Side-chain edits in a minibinder against a DUF971 protein

The starting design was a 69-residue minibinder set against a DUF971 domain-containing protein from a Planctomycetaceae bacterium. Its third strand paired with a target strand, and its second helix rested alongside. All structures and outcomes here came from model predictions, not from experiments.

Target: MQSPSNIKVHKQQRVLELIWSPDDISQLPFQYVRQHCRCAVCVDEFTGKQLLDPLTIPADLDLVDVALAGNYAMKFRWSDGHDSGLFTWDHLRQISQNSDHK

Starting design: RSFEEMIEERVLRTLRREGYDVEGLIVKAVFNEYTGEYEVYVWIEENGDYEFKPEYQKRAEEILAEILN

The predicted pose of the binder on its target:
Amino acid sequence: MQSPSNIKVHKQQRVLELIWSPDDISQLPFQYVRQHCRCAVCVDEFTGKQLLDPLTIPADLDLVDVALAGNYAMKFRWSDGHDSGLFTWDHLRQISQNSDHK
Amino acid sequence: RSFEEMIEERVLRTLRREGYDVEGLIVKAVFNEYTGEYEVYVWIEENGDYEFKPEYQKRAEEILAEILN
């Protein structure tokens, strides 16, 4: 399991910063993180089909609450009321590679 | 002082003693009524932003487990 060494939540810029190492830093907009939620409300557990319509996510989505879930994940409560997703370190790593390393 | 406050103080003191940089570190202990268990959280707040260090969180949880044993 590879956790970030640091996680910075930039509320005014609406960016989640994941520092995996001094040379490996991801910056994920809140909207992007929200779009990739894999909970049962957002993704069909049997088919894997995305149930969440990305067009319904506000560009100005805010983060109401955030916490680490044990030593394996983060939980977010978003200003749209959604709070059911767990983002494991592997999940965050995967979406970081798709976003910030292009 | 509450049991939560005792947890918070002991976690912070132990982290400091073990060489962690605790400047600006916030430690909060809560009793989760749904699970019936105590939980501890550590983070830094600065200029309206939050910072988390997963290694600190992991160690804080271990310290909590030691307190409860």
């Amino acid at each position: 399991m590879q956790s970030p060494s640091n996680i910075k939540v930039h509320k005014q810029q609406r960016v989640l910063e994941l520092i995996w190492s001094p040379d490996d830093i991801s910056q994920l907009p809140f909207q992007y993180v929200r779009q990739h939620c894999r909970c049962a409300v957002c993704v069909d557990e049997f088919t894997g089909k995305q149930l969440l319509d990305p067009l319904t996510i506000p560009a100005d989505l805010d983060l109401v609450d955030v916490a680490l879930a044990g030593n394996y994940a983060m939980k977010f409560r978003w200003s749209d009321g959604h709070d059911s997703g767990l983002f494991t370190w592997d999940h965050l790593r995967q979406i970081s590679q798709n976003s910030d390393h292009k | 002082r509450s049991f939560e406050e005792m947890i918070e103080e002991r976690v912070l003191r132990t982290l400091r003693r073990e060489g962690y940089d605790v400047e600006g570190l916030i430690v909060k202990a809560v009793f989760n009524e749904y699970t019936g268990e105590y939980e501890v959280y550590v983070w830094i707040e600065e200029n309206g932003d939050y910072e988390f260090k997963p290694e600190y969180q992991k160690r804080a949880e271990e310290i909590l487990a030691e307190i409860l044993n």

Binder residues Tyr50 and Phe52 made backbone hydrogen bonds with target Val9 and Ile7, while the helix reached toward target Leu68, Gly70 and Asn71. Each mutant was compared with the parent sequence, meaning the best design up to that point. All edits were in the binder.

The first mutant combined E51M and F52Y. Glu51 had hydrogen-bonded to target Asn6 and lain against Lys8, while Phe52 had touched target Ile7, Val9, Val66 and Leu68. Predicted affinity decreased sharply, and no reliable pose emerged. Losing a polar contact or adding a hydroxyl among hydrophobic residues could have been responsible.

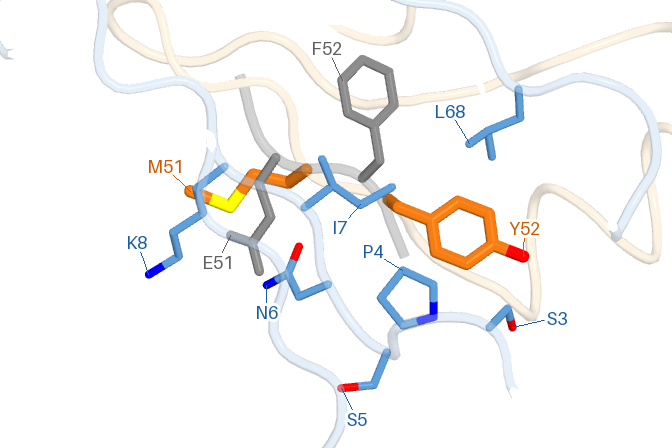
F52Y and E51M near target Asn6, Ile7 and Lys8, with old side chains gray, new ones orange and target residues blue. In every panel, a dashed line is a polar contact in that particular model; the text follows the consensus of the predictions, so the two can differ.

Y41F and F52V changed the tyrosine resting on target Ala67 and the ring at the hydrophobic patch. The pair was predicted to be tolerated. Phe41 had no lasting contact, but Val52 kept the backbone bond and touched target Leu68, and Tyr50 gained a bond to the target Val66 backbone, perhaps compensating.

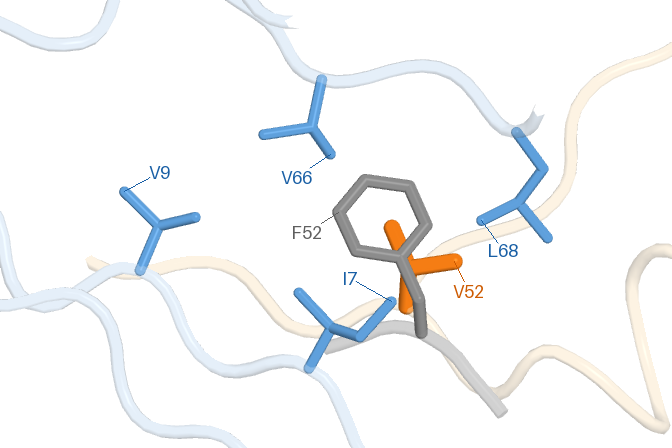
F52V with target Ile7, Val9, Val66 and Leu68.

Y50A removed a ring lying against target Val9, Lys11 and Val66, and E51Q neutralized the partner of target Asn6. Predicted affinity was essentially unchanged. Ala50 retained its backbone bond and Gln51 still bonded to Asn6, suggesting that neither the ring nor the charge was essential.

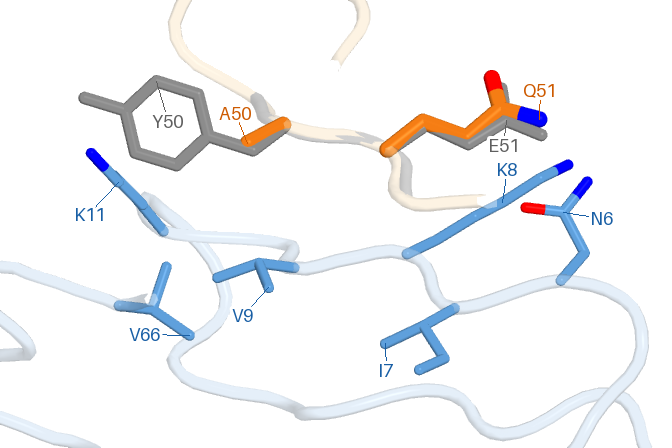
Y50A and E51Q with target Asn6, Lys8, Val9 and Val66.

E51A and F52G trimmed the side chains meeting target Asn6 and the hydrophobic patch. This was a far poorer predicted binder, without a dependable pose. Besides giving up contacts, glycine may have loosened the pairing strand.

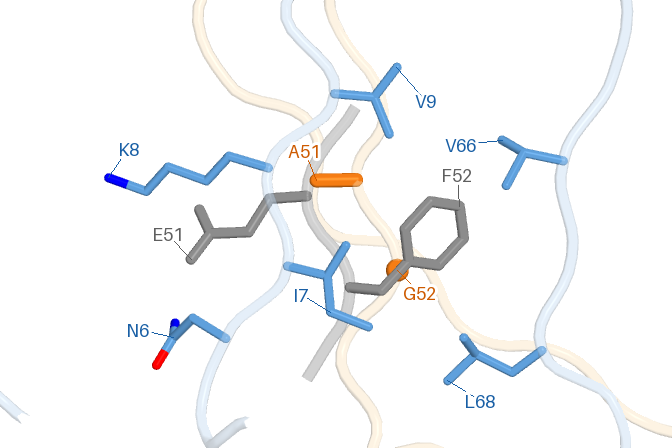
F52G and E51A near target Asn6, Ile7 and Leu68, overlaid on the parent pose.

E51K reversed the charge beside target Lys8, while F52V shrank the ring contacting target Ile7 and Leu68. The result was a large predicted loss, with no convincing placement. Since valine had been tolerated earlier, suspicion fell on Lys51, which could repel Lys8.

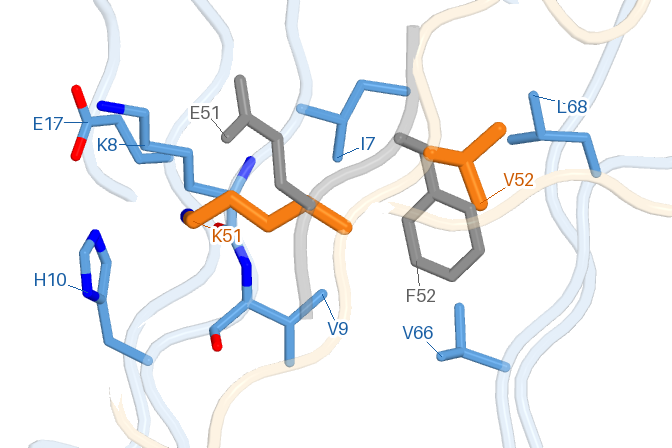
F52V and E51K near target Ile7, Lys8 and Leu68, overlaid on the parent pose.

Y50F and F52N altered both rings that shared target Val9 and Val66. They were predicted to be severely damaging, leaving the pose uncertain. As even alanine had been accepted at position 50, a polar asparagine at the hydrophobic patch seemed the likelier cause.

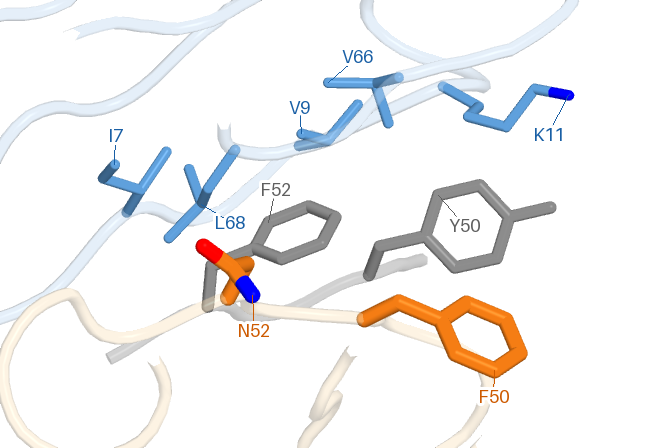
Y50F and F52N near target Val9, Val66 and Leu68, overlaid on the parent pose.

Y20F changed a loop residue with no regular target contact, and Y50I replaced the ring on target Val9, Lys11 and Val66. Predicted affinity increased, and this mutant became the parent sequence. Ile50 touched Val9 and Lys11, Asp49 gained a hydrogen bond to target His10, and Phe52 reached target Ala67 and Met74. Isoleucine favors strands and may have improved the fit, although Phe20 remained a possible indirect contributor.

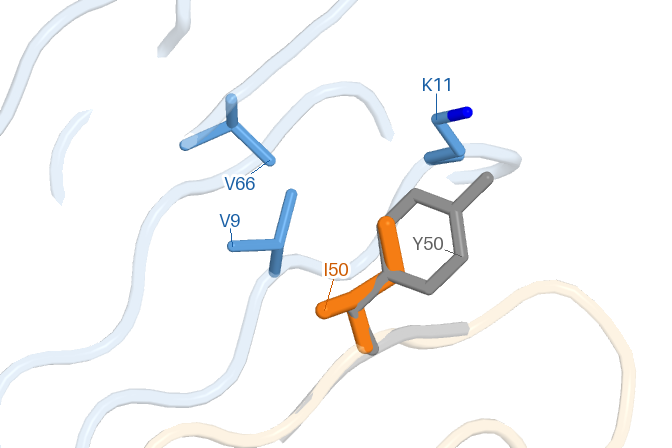
Y50I with target Val9, Lys11 and Val66.

F52H and E61L replaced the ring now touching target Ile7, Val66, Ala67, Leu68 and Met74, and a glutamate on target Gly70. A steep predicted loss followed, with no trustworthy pose. Histidine was plausibly too polar for the patch, though the edits could not be separated.

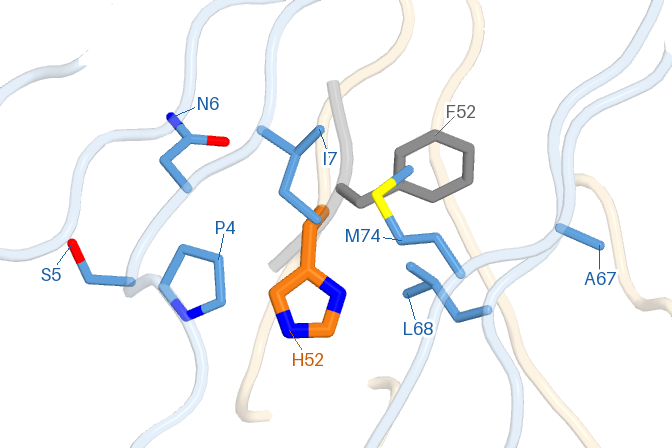
F52H near target Ile7, Ala67, Leu68 and Met74.

Y41F and F52M changed two residues that shared target Ala67. The outcome was neither a predicted gain nor a loss, so the parent sequence stayed. Phe41 still touched Ala67, and Met52 covered target Ile7, Val66 and Leu68. A flexible hydrophobic chain could apparently stand in for the ring.

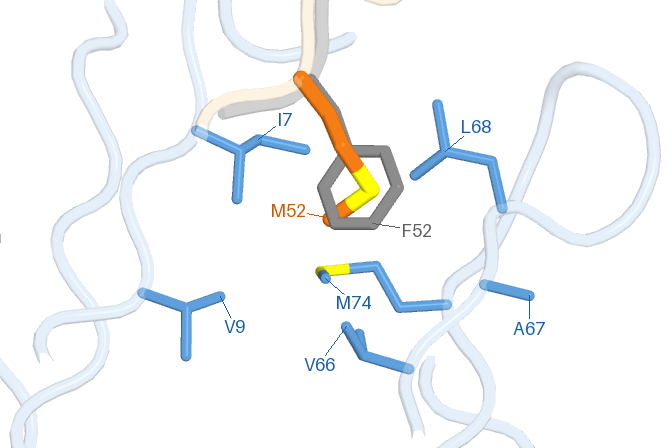
F52M with target Ile7, Val66, Ala67 and Leu68.

I50L and E51R edited the residues contacting target Val9 and Lys11, and Asn6 and Lys8, respectively. Predicted affinity decreased greatly, and the binder found no clear pose. As with lysine earlier, positive charge near Lys8 was a plausible cause, though leucine might have contributed.

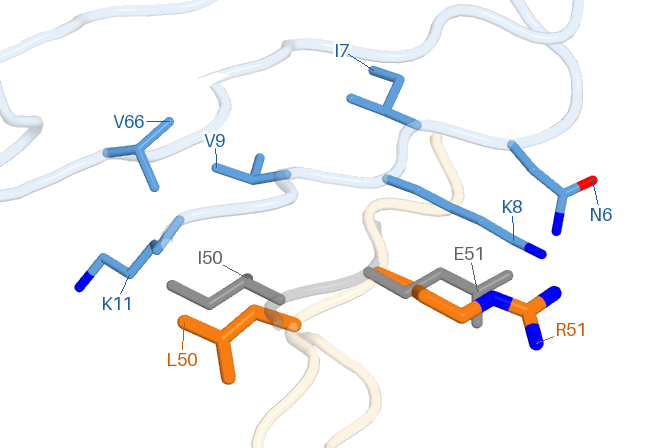
I50L and E51R near target Asn6, Lys8 and Val9, overlaid on the parent pose.

I50Y restored tyrosine beside target Val9 and Lys11, and K53S shortened a lysine that had grazed target Ser5 and Asn6. The mutant was a poorer predicted binder. Tyr50 regained target Val66, while Ser53 remained peripheral. The contacts did not explain the decline, but it was consistent with a preference for Ile50.

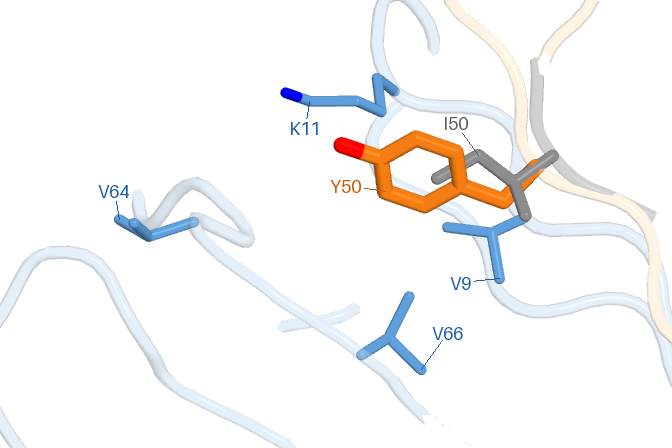
I50Y with target Val9, Lys11 and Val66.

F52Y added a hydroxyl at the hydrophobic patch, and P54N replaced a proline nestled against target Ser3, Pro4, Ile7 and Trp89. Together they were predicted to be damaging. Tyr52 bonded to the target Val66 backbone and Asn54 to target Ser3 and Ser5, but Asp49 lost its bond to target His10. The new hydrogen bonds apparently did not repay the lost packing.

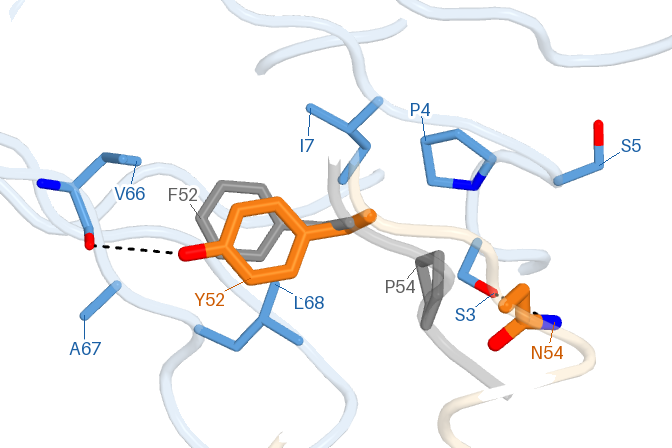
F52Y and P54N with target Ser3, Ser5, Val66 and Leu68.

E51Y and P54A changed the partner of target Asn6 and the proline beside target Pro4 and Trp89. This brought a large predicted loss. Tyr51 lay on target Lys8 without bonding to Asn6, and Ala54 met only target Ser5. Both sites had given up contacts, so either could have mattered.

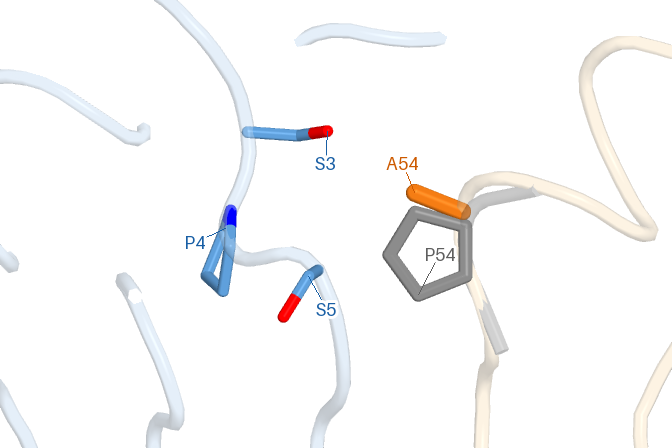
P54A near target Ser3, Pro4 and Ser5, with the parent overlaid on the new pose.

Y41I replaced the ring on target Ala67, and D49S shortened the residue bonded to target His10. Predicted affinity decreased substantially. Ser49 kept that bond, but Ile41 shifted to target Leu68, and Phe52 lost target Ala67 and Met74. Disturbed packing or the missing negative charge may have been to blame.

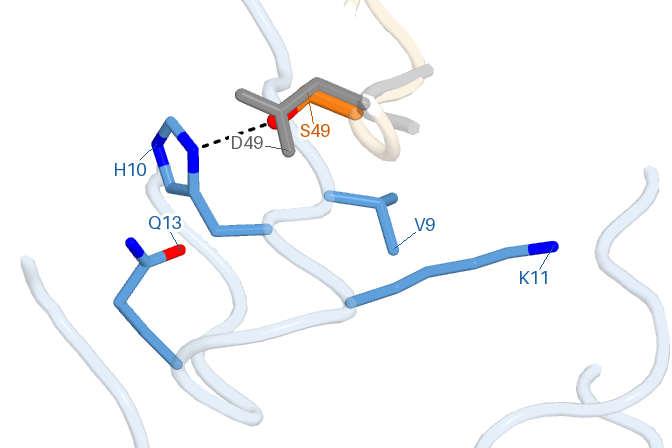
D49S with target Val9, His10 and Lys11.

F52M replaced the ring at the hydrophobic patch, and K58Y replaced a lysine that only brushed target Asn71. The combination was predicted to be advantageous and became the parent sequence. Met52 touched target Val66, Ala67 and Leu68, while Tyr58 lay against Leu68 and Asn71 and hydrogen-bonded to the Asn71 backbone. Because F52M had been neutral alongside Y41F, tyrosine was the likelier source of the gain.

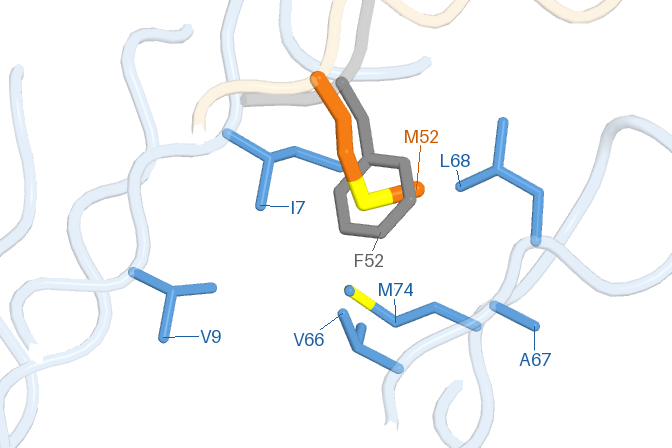
F52M with target Val66, Ala67 and Leu68.

F3M changed a residue without steady target contact, and Y58K removed the tyrosine from target Leu68 and Asn71. This mutant was a poorer predicted binder. Lys58 still touched Asn71, but the hydrogen bond and the Leu68 contact were gone, which probably explained the loss.

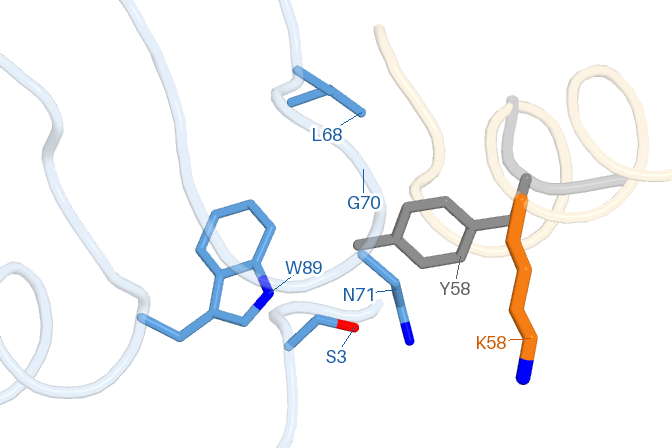
Y58K with target Leu68, Gly70 and Asn71.

F3M was also paired with E61S, at a position that no longer held the target. The edits were predicted to be tolerated but were not carried forward. Neither new residue made lasting contact. This pointed to Y58K, more than F3M, as the cause of the preceding loss.

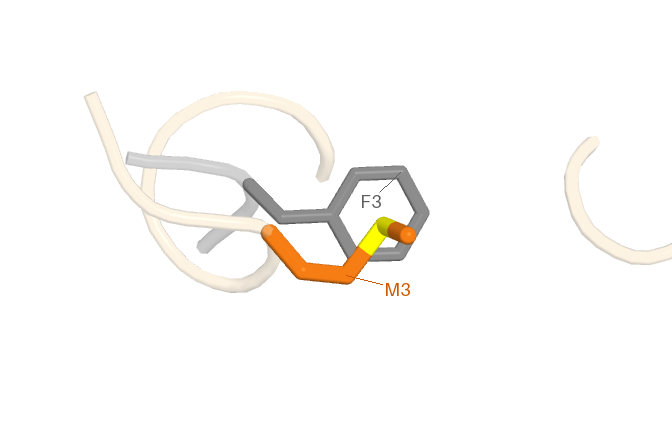
F3M, with no target residue close enough to be drawn.

The best design carried Y20F, Y50I, F52M and K58Y. It was a far better predicted binder than the start, with a confidently modelled interface.

Final design: RSFEEMIEERVLRTLRREGFDVEGLIVKAVFNEYTGEYEVYVWIEENGDIEMKPEYQYRAEEILAEILN

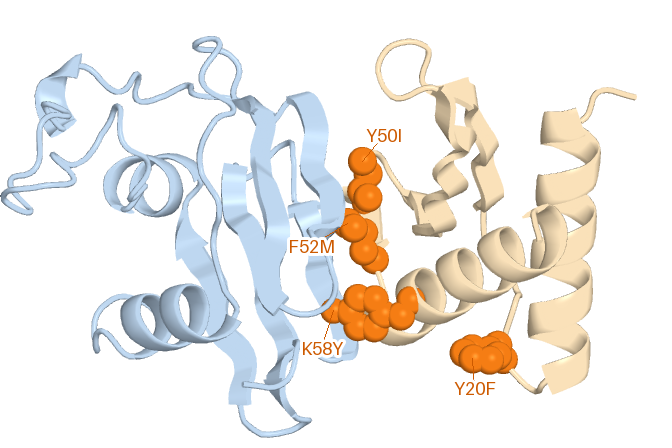
The final complex, with the target pale blue, the binder pale orange and side chains changed from the start as orange spheres.

Overall, the predictions favored a binder strand pairing with target Ile7 and Val9 through positions 52 and 50, with isoleucine preferred at 50. Position 51 suited glutamate or glutamine, which bonded to target Asn6 beside Lys8. Position 52 suited a hydrophobic side chain, such as methionine or phenylalanine, against target Val66, Ala67 and Leu68. Around this core, the predictions favored keeping Asp49 by target His10, an aromatic residue at 41, Pro54 against target Pro4 and Ile7, and Tyr58 against target Leu68 and Asn71. They argued against positive or nonpolar residues at 51, glycine or polar residues at 52, and replacing Pro54, although each of these lessons rested on paired edits.